The target is a DNA-binding PadR family transcriptional regulator from Bacillota, with the sequence: MSVVKGRNYRHLTAFILLVLAQKEMHGGAIHSTLCETLPNFNTDTGAVYRCLQELESDKAVESVWNTSEPGPAKKIYNITPLGWEELDKWEEDIRHRLGNLQYFLTTYKNLKKDKKT

The starting design is an 85-residue minibinder, with the sequence: GELKPEDLTPEELDELNIIFFKKYGAGYEEIVAAATGKGKKAYSKKMKKAARKQIRDFFKAFKENPEIAKLLADDFPNIVKLLAQ

Computed backbone of the complex, before any changes:
């Protein structure tokens, strides 16, 4: 178990919204984009599915069926104005957590220098 | 016959939703709503037909290919147990 993995679960919603803010896409593409963009972000498909259902229930994303292309119909997700508001809240939260993580890395680096001395 | 979402336990339904989401990009409940026309949205005849085909194809493949149950069993034990009888 990793503290980083726990944090990634907590921020999954933020990254799903961020991906959809860049362009609309179907659920499989969301999962693939997260895995390609964040290679240490080991997110299972069930977690992405559950987050999308919650986001749609909260009206932060919406979806439509797209049958205009060849092949099976796909459910396409897009971010809403409420989703953009949620992203602003996530930005503030992530900024604070980044500050905490930077403190840890700096402090530990200095401790390792002192230990070698 | 068709496997109605209301006849599944919460665990079976959650697992089937995830399986269908992985394969088709939408949960089982959503595909059934499209196939039956019983959702919040108006569904085109093309969408209803596509959704029905997705349901038929999945369960046909599961029935005809015992290896699918083996592949799904570790992650989705409740729905696999139900479908294997």
């Amino acid at each position: 178990m990793s503290v980083v993995k726990g944090r990634n679960y907590r921020h999954l919603t933020a990254f799903i919204l961020l991906v959809l803010a860049q362009k609309e896409m179907h659920g499989g593409a969301i999962h693939s984009t997260l895995c390609e963009t964040l290679p240490n972000f080991n997110t299972d498909t069930g977690a992405v599915y559950r987050c999308l259902q919650e986001l749609e229930s909260d009206k932060a994303v919406e979806s439509v069926w797209n049958t205009s292309e060849p092949g099976p119909a796909k459910k396409i997700y897009n971010i809403t104005p409420l989703g953009w508001e949620e992203l602003d809240k996530w930005e503030e939260d992530i900024r604070h957590r980044l500050g905490n993580l930077q403190y840890f890395l700096t402090t530990y680096k200095n401790l390792k220098k002192d230990k070698k001395t | 016959g068709e496997l109605k979402p209301e006849d599944l336990t919460p665990e079976e339904l959650d697992e089937l939703n995830i399986i269908f989401f992985k394969k088709y990009g939408a949960g089982y409940e959503e595909i059934v709503a499209a196939a039956t026309g019983k959702g919040k949205k108006a569904y085109s005849k093309k969408m209803k037909k596509a959704a029905r085909k997705q349901i038929r194809d999945f369960f046909k493949a599961f029935k005809e290919n015992p290896e699918i149950a083996k592949l799904l069993a570790d992650d989705f034990p409740n729905i696999v147990k139900l479908l294997a009888q």

The site on the target combines a helical surface, including G27, T45, G46, V48, Y49, R50 and L52, with strands and loops that carry W65, T67, A73 and K75. In the starting design, binder helix 1 lays N17, I18, F21 and K22 against the helical surface, and its D14 forms a salt bridge with target R50. The following loop and binder helices 2 and 3 meet the region around target W65 and K75.

None of these binders has been made or assayed, and all structures and outcomes are predictions. Each trial makes one or more substitutions in the parent, the best binder design so far, and is compared with it.

## Trial 1: position 47

M to I at position 47, in helix 3, leaves the ranking about the same, and the parent is retained. Methionine packs against target W65, T67 and A73, whereas the shorter isoleucine keeps only W65. Elsewhere, binder E30 gains a hydrogen bond to target Q53 and binder Q54 settles against target P72, which may offset the loss.

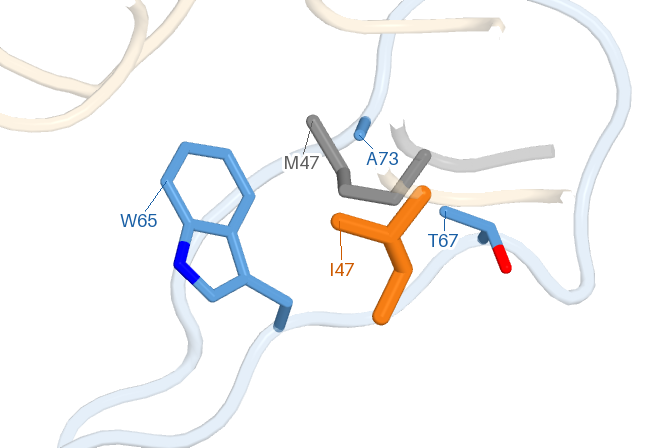
M to I at position 47 beside target W65, T67 and A73, with the old side chain in gray, the new one in orange and target residues in blue. Here and below, any dashes link polar atoms that lie close in one sampled model; only those that persist from model to model count as bonds in the text.

## Trial 2: position 54

Q to N at position 54, in helix 3, ranks far higher and becomes the parent. Glutamine only grazes target P72 and A73, while asparagine, one methylene shorter, hydrogen-bonds to the A73 backbone.

The interface also shifts elsewhere. Binder Y24 gains a backbone-to-backbone hydrogen bond with target K75, and binder I18 and F21 gain packing against target T45 and Y77, respectively. Binder E30 no longer lies near the like charge of target E56. The hydrogen bond from binder K46 to target T67 is lost, as is the contact of binder M47 with target A73. The shorter amide may allow the whole binder to seat better.

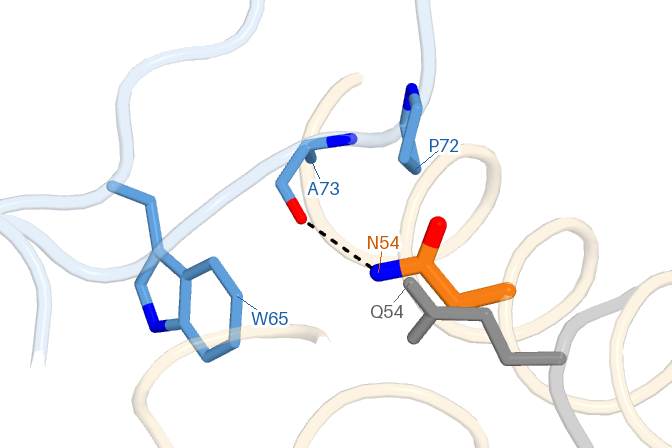
Q to N at position 54, with target W65, P72 and A73.

## Trial 3: position 34

With A to I at position 34, in helix 2, the design is superior by the score, and the substitution is carried forward. Alanine makes no consistent contact with the target, but isoleucine reaches target W65. The larger aliphatic side chain probably helps by covering more of the indole ring.

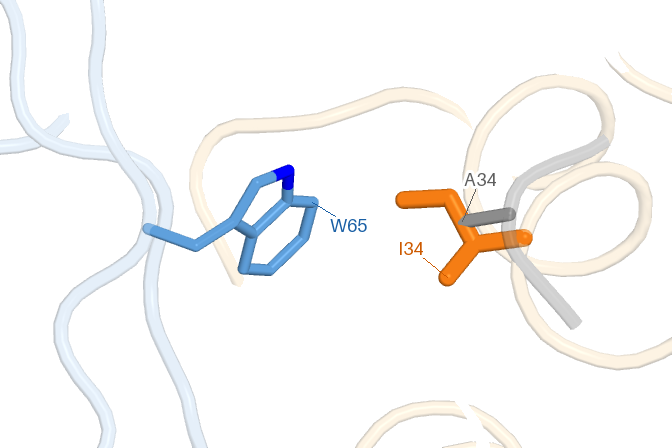
A to I at position 34, with target W65.

## Trial 4: positions 34 and 54

Combining I to W at position 34 with N to Y at position 54 ranks far lower, and neither is kept. In the parent, these positions pack against target W65 and hydrogen-bond to target A73, respectively. The variant cannot be placed reliably on the target. Bulky aromatic rings may crowd the interface, but their separate effects are unknown.

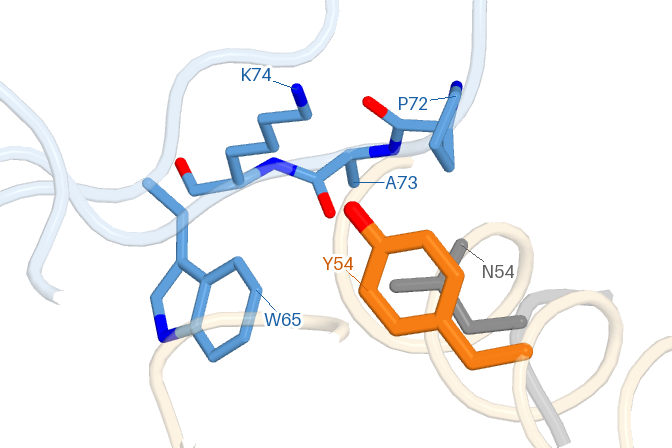
N to Y at position 54, with the variant laid onto the parent's pose beside target W65, P72, A73 and K74.

## Trial 5: position 30

E to Y at position 30, in helix 2, is inferior by the score and is dropped. Tyrosine still lies against target K75 but cannot form glutamate's salt bridge with it, and binder A26 loses contact with target W65. This suggests that packing alone does not replace a negative charge beside this lysine.

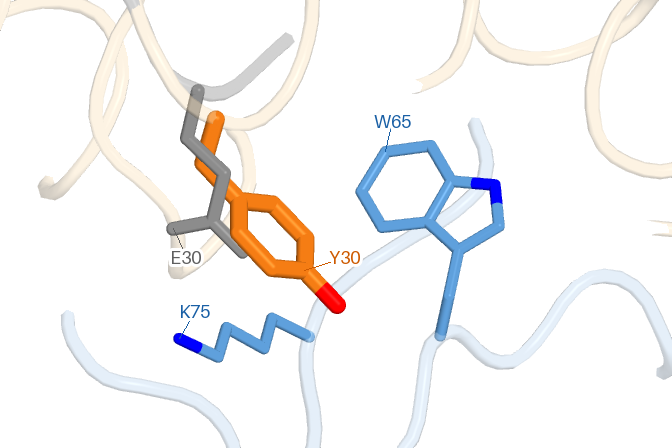
E to Y at position 30, with target W65 and K75.

## Trial 6: positions 25 and 46

G to D at position 25 and K to T at position 46 together rank far lower, so the parent stands. In the loop after helix 1, aspartate retains glycine's backbone hydrogen bond to target Y77. It adds hydrogen bonds to target H26 and the backbone of target G27 and G28, and presses against target H26, G27, K74 and K75. However, binder I18 loses target T45, and binder F21 loses target Y77. Position 46, in helix 3, only brushes target T67 with either residue.

The added contacts bring no net benefit, possibly because enclosing a carboxylate is costly and disturbs helix 1. The trial does not isolate either substitution.

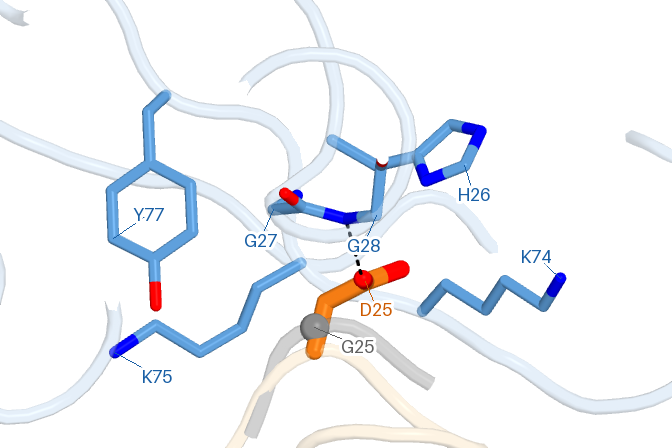
G to D at position 25, with target H26, G27, G28, K74, K75 and Y77.

## Trial 7: positions 24 and 30

The variant carrying Y to L at position 24 and E to Q at position 30 is far inferior by the score and is discarded. In the parent, Y24 at the end of helix 1 rests on target P72 and pairs its backbone with that of target K75, while binder E30 forms the salt bridge. No dependable binding mode emerges for the variant. Loss of the aromatic ring, the charge or both could be responsible.

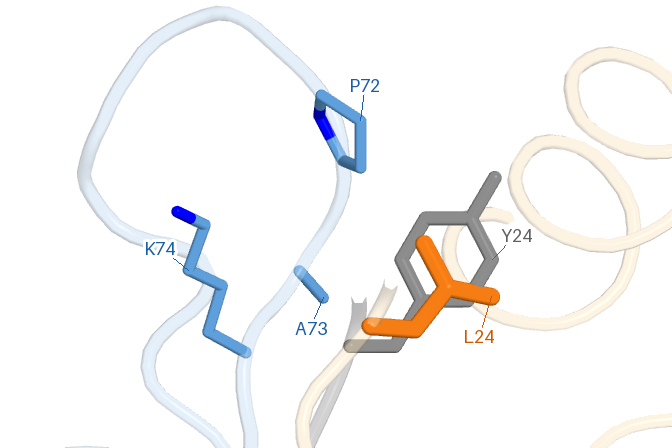
Y to L at position 24, with target P72, A73 and K74.

## Trial 8: position 22

K to S at position 22, in helix 1, ranks about level with the parent and is not adopted. Lysine packs against target T45, whereas serine makes only glancing contact with target H26, G28 and T45. The lysine's packing therefore appears to contribute little.

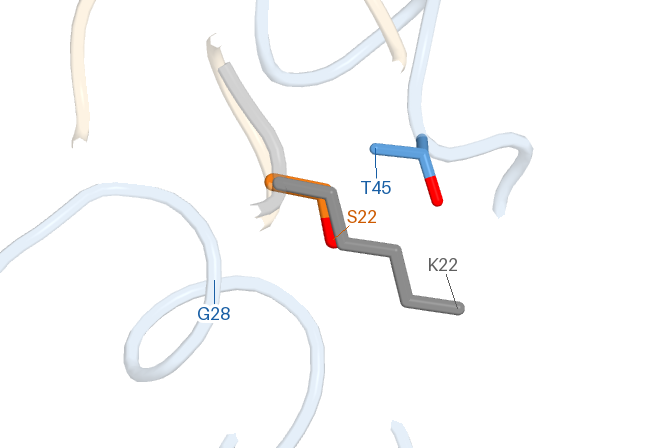
K to S at position 22, with target G28 and T45.

## Trial 9: position 54

After N to V at position 54, the design ranks far lower, and asparagine stays. Valine only skims target P72 and A73, and its nonpolar side chain cannot hydrogen-bond to the A73 backbone. That backbone seems to need a suitably placed polar partner.

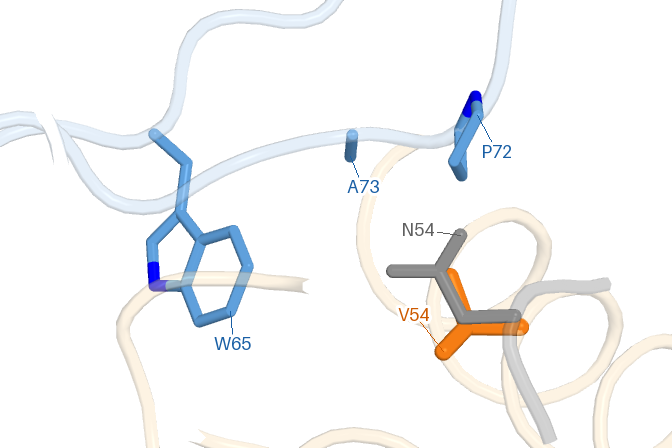
N to V at position 54, with target W65, P72 and A73.

## Trial 10: positions 23 and 46

K to Y at position 23 and K to E at position 46 together rank higher, and both enter the parent. Position 23, in helix 1, makes only marginal contact with target H26 and K74 before and after. Position 46 gives up its faint contact with target T67. These contacts do not explain the gain. Removing two lysines might suit a site bearing several basic residues, but neither substitution can be credited alone.

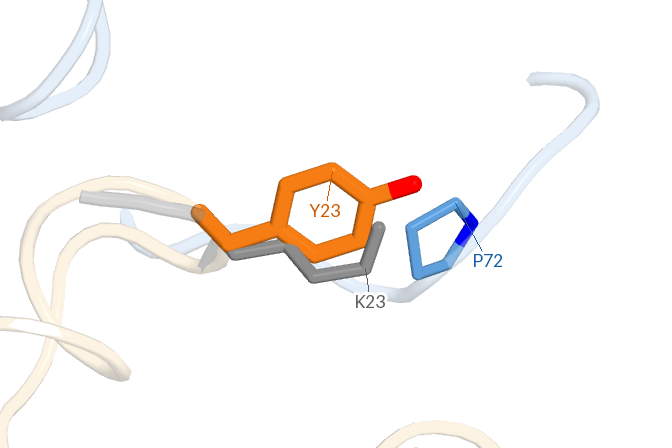
K to Y at position 23, with target P72.

## Trial 11: position 34

I to V at position 34 is inferior by the score, so isoleucine remains. Valine is one carbon smaller and no longer holds a steady contact with target W65. Like alanine, it appears too short to reach the ring.

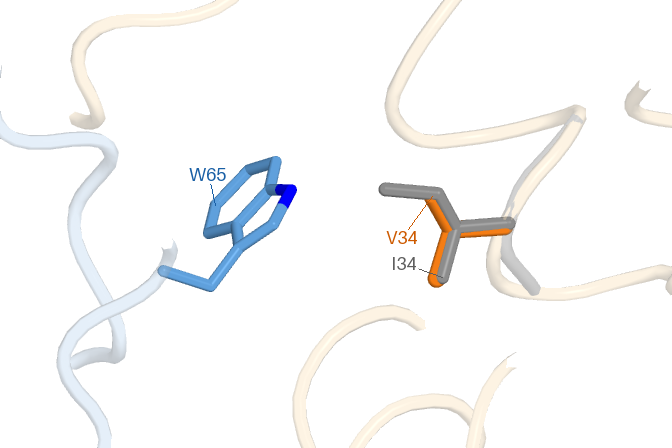
I to V at position 34, with target W65.

## Trial 12: position 21

F to L at position 21, in helix 1, ranks far lower and is not kept. Phenylalanine occupies a pocket formed by target G27, T45, V48, Y49, L52 and Y77. With leucine, the binder's placement becomes uncertain. Hydrophobicity alone seems insufficient, and the pocket probably needs the size and flat shape of the ring.

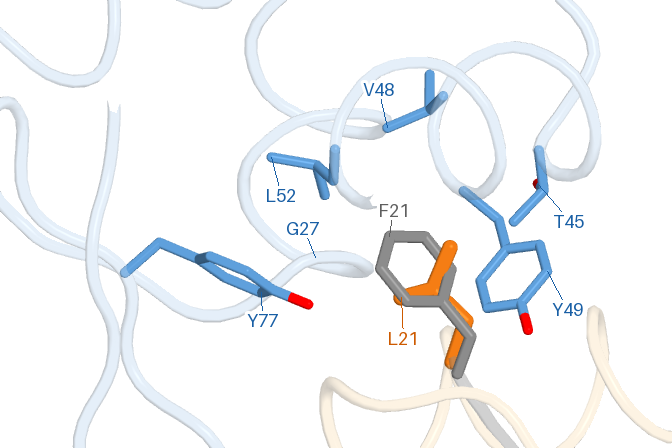
F to L at position 21, with target G27, T45, V48, Y49, L52 and Y77.

## Trial 13: positions 24 and 27

Pairing Y to F at position 24 with G to Q at position 27 gives a design far inferior by the score, leaving the parent unchanged. In the parent, binder Y24 contacts target P72 and K75, and binder G27, in the loop, lies just within reach of target Y49. The variant yields no reliable complex. The missing hydroxyl may matter, or the loop may need glycine's small size and flexibility.

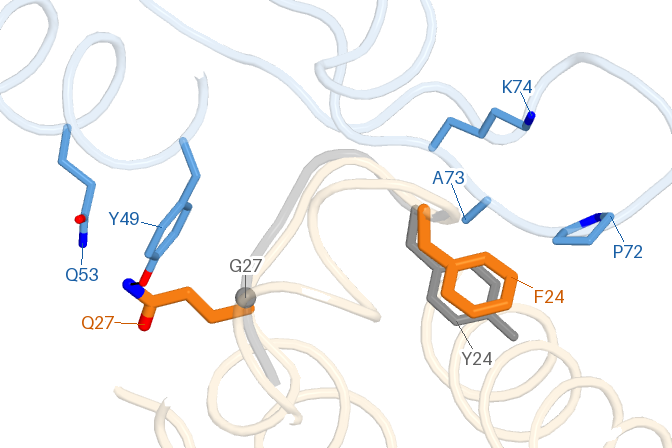
Y to F at position 24 and G to Q at position 27, with target Y49, Q53, P72, A73 and K74.

## Trial 14: positions 22 and 30

K to Q at position 22 with E to D at position 30 ranks far lower, and both are dropped. In this parent, binder K22 only grazes target H26, G28 and T45, while binder E30 pairs with target K75. The variant has no well-defined position on the target. Because serine is tolerated at position 22, the shorter reach of aspartate is a plausible cause, although it is not tested alone.

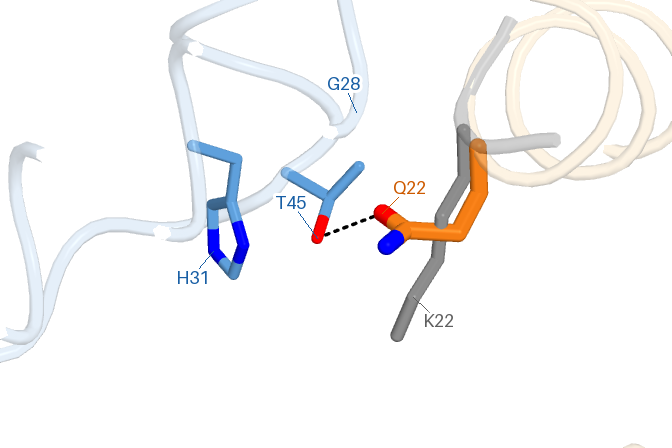
K to Q at position 22, with target G28, H31 and T45.

## Trial 15: position 25

G to Y at position 25 is far inferior by the score, and glycine is retained. Tyrosine packs against target H26 and K74, but the backbone hydrogen bond to target Y77 disappears. Binder Y24 also loses its backbone bond to target K75, and binder F21 and A26 lose their packing against target Y77 and K75, respectively. A new contact between binder E30 and target W65 does not compensate. As with aspartate, a side chain here seems to disturb the close fit around the loop.

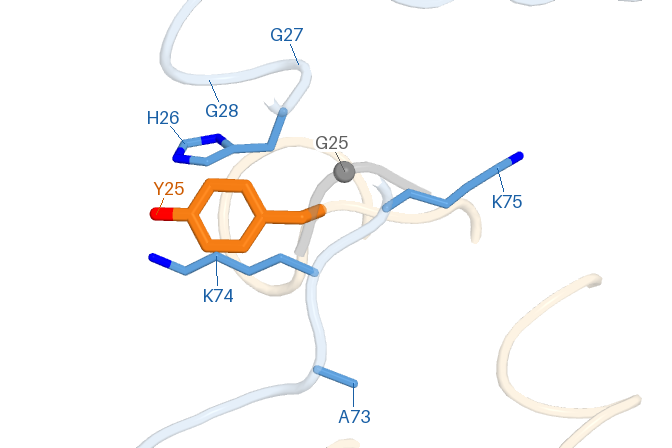
G to Y at position 25, with target H26, G27, G28, A73, K74 and K75.

## Trial 16: position 21

With F to N at position 21, the design ranks far lower and is set aside. Of the pocket that phenylalanine fills, asparagine contacts only target Y49. A small polar amide probably leaves this largely nonpolar space unfilled.

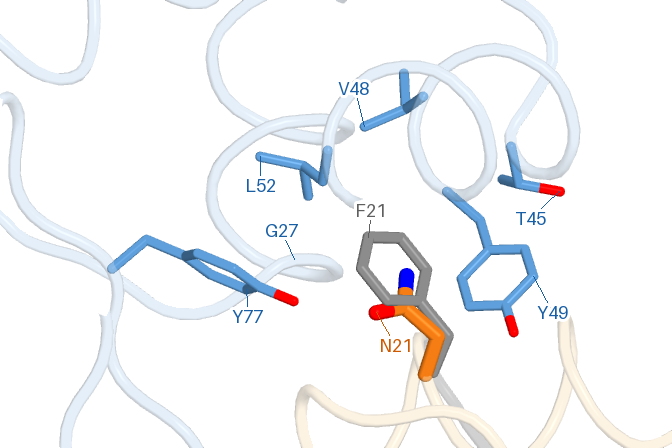
F to N at position 21, with target G27, T45, V48, Y49, L52 and Y77.

## Trial 17: position 54

N to Q at position 54, which restores the starting residue, ranks lower, so the parent keeps asparagine. In this background glutamine also hydrogen-bonds to the backbone of target A73, but binder M47 loses its packing against target T67. Asparagine's advantage may therefore lie in making the bond at a distance that suits the rest of helix 3.

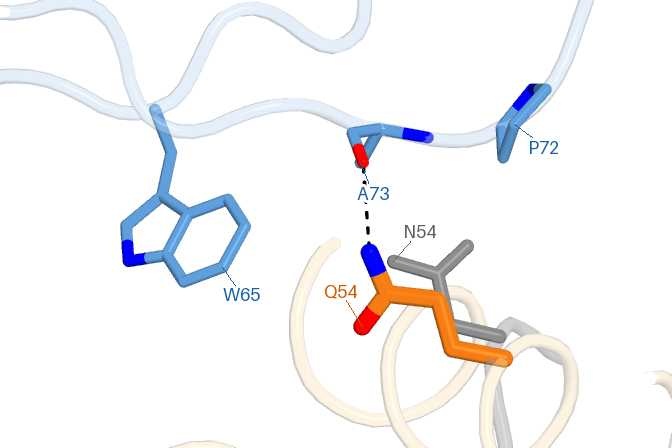
N to Q at position 54, with target W65, P72 and A73.

## The final design and what the predictions favor

The best design overall is the one from trial 10: GELKPEDLTPEELDELNIIFFKYYGAGYEEIVAIATGKGKKAYSKEMKKAARKNIRDFFKAFKENPEIAKLLADDFPNIVKLLAQ

It carries K to Y at position 23, A to I at position 34, K to E at position 46 and Q to N at position 54. It ranks far higher than the starting design, and its interface is predicted with confidence.

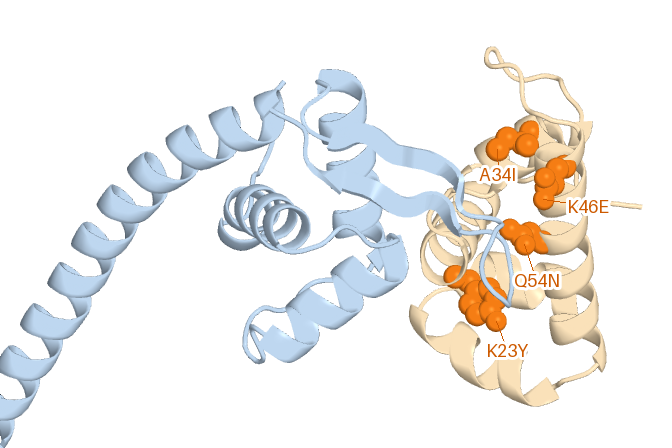
The whole final complex, with the target in pale blue, the binder in pale orange and the side chains that differ from the start as orange spheres.

On the target's helical surface, the predictions favor phenylalanine at binder position 21, filling the pocket around target V48, Y49 and L52. Binder D14, N17 and I18 make supporting contacts, although no trial varies them. Along the target's strand, the favored arrangement has backbone hydrogen bonds from binder Y24 and G25 to target K75 and Y77, with glycine leaving room for a close approach. Glutamate at position 30 supplies the countercharge to target K75.

Target W65 is best covered by hydrophobic side chains, here binder A26, I31, I34 and M47, with isoleucine preferred to alanine or valine at position 34. At position 54, the short amide of asparagine is the favored partner for the backbone of target A73. Binder Y23 and E46 are favored as a pair for reasons that remain unclear, while serine at position 22 and isoleucine at position 47 make little difference.

The changes to avoid, for predicted binding, are a smaller or polar residue at position 21, a side chain at position 25, loss of the charge at position 30, a shorter residue at position 34, and a longer or nonpolar residue at position 54. Added contacts are not favored when they come at the expense of the fit around binder F21 and the neighboring backbone hydrogen bonds.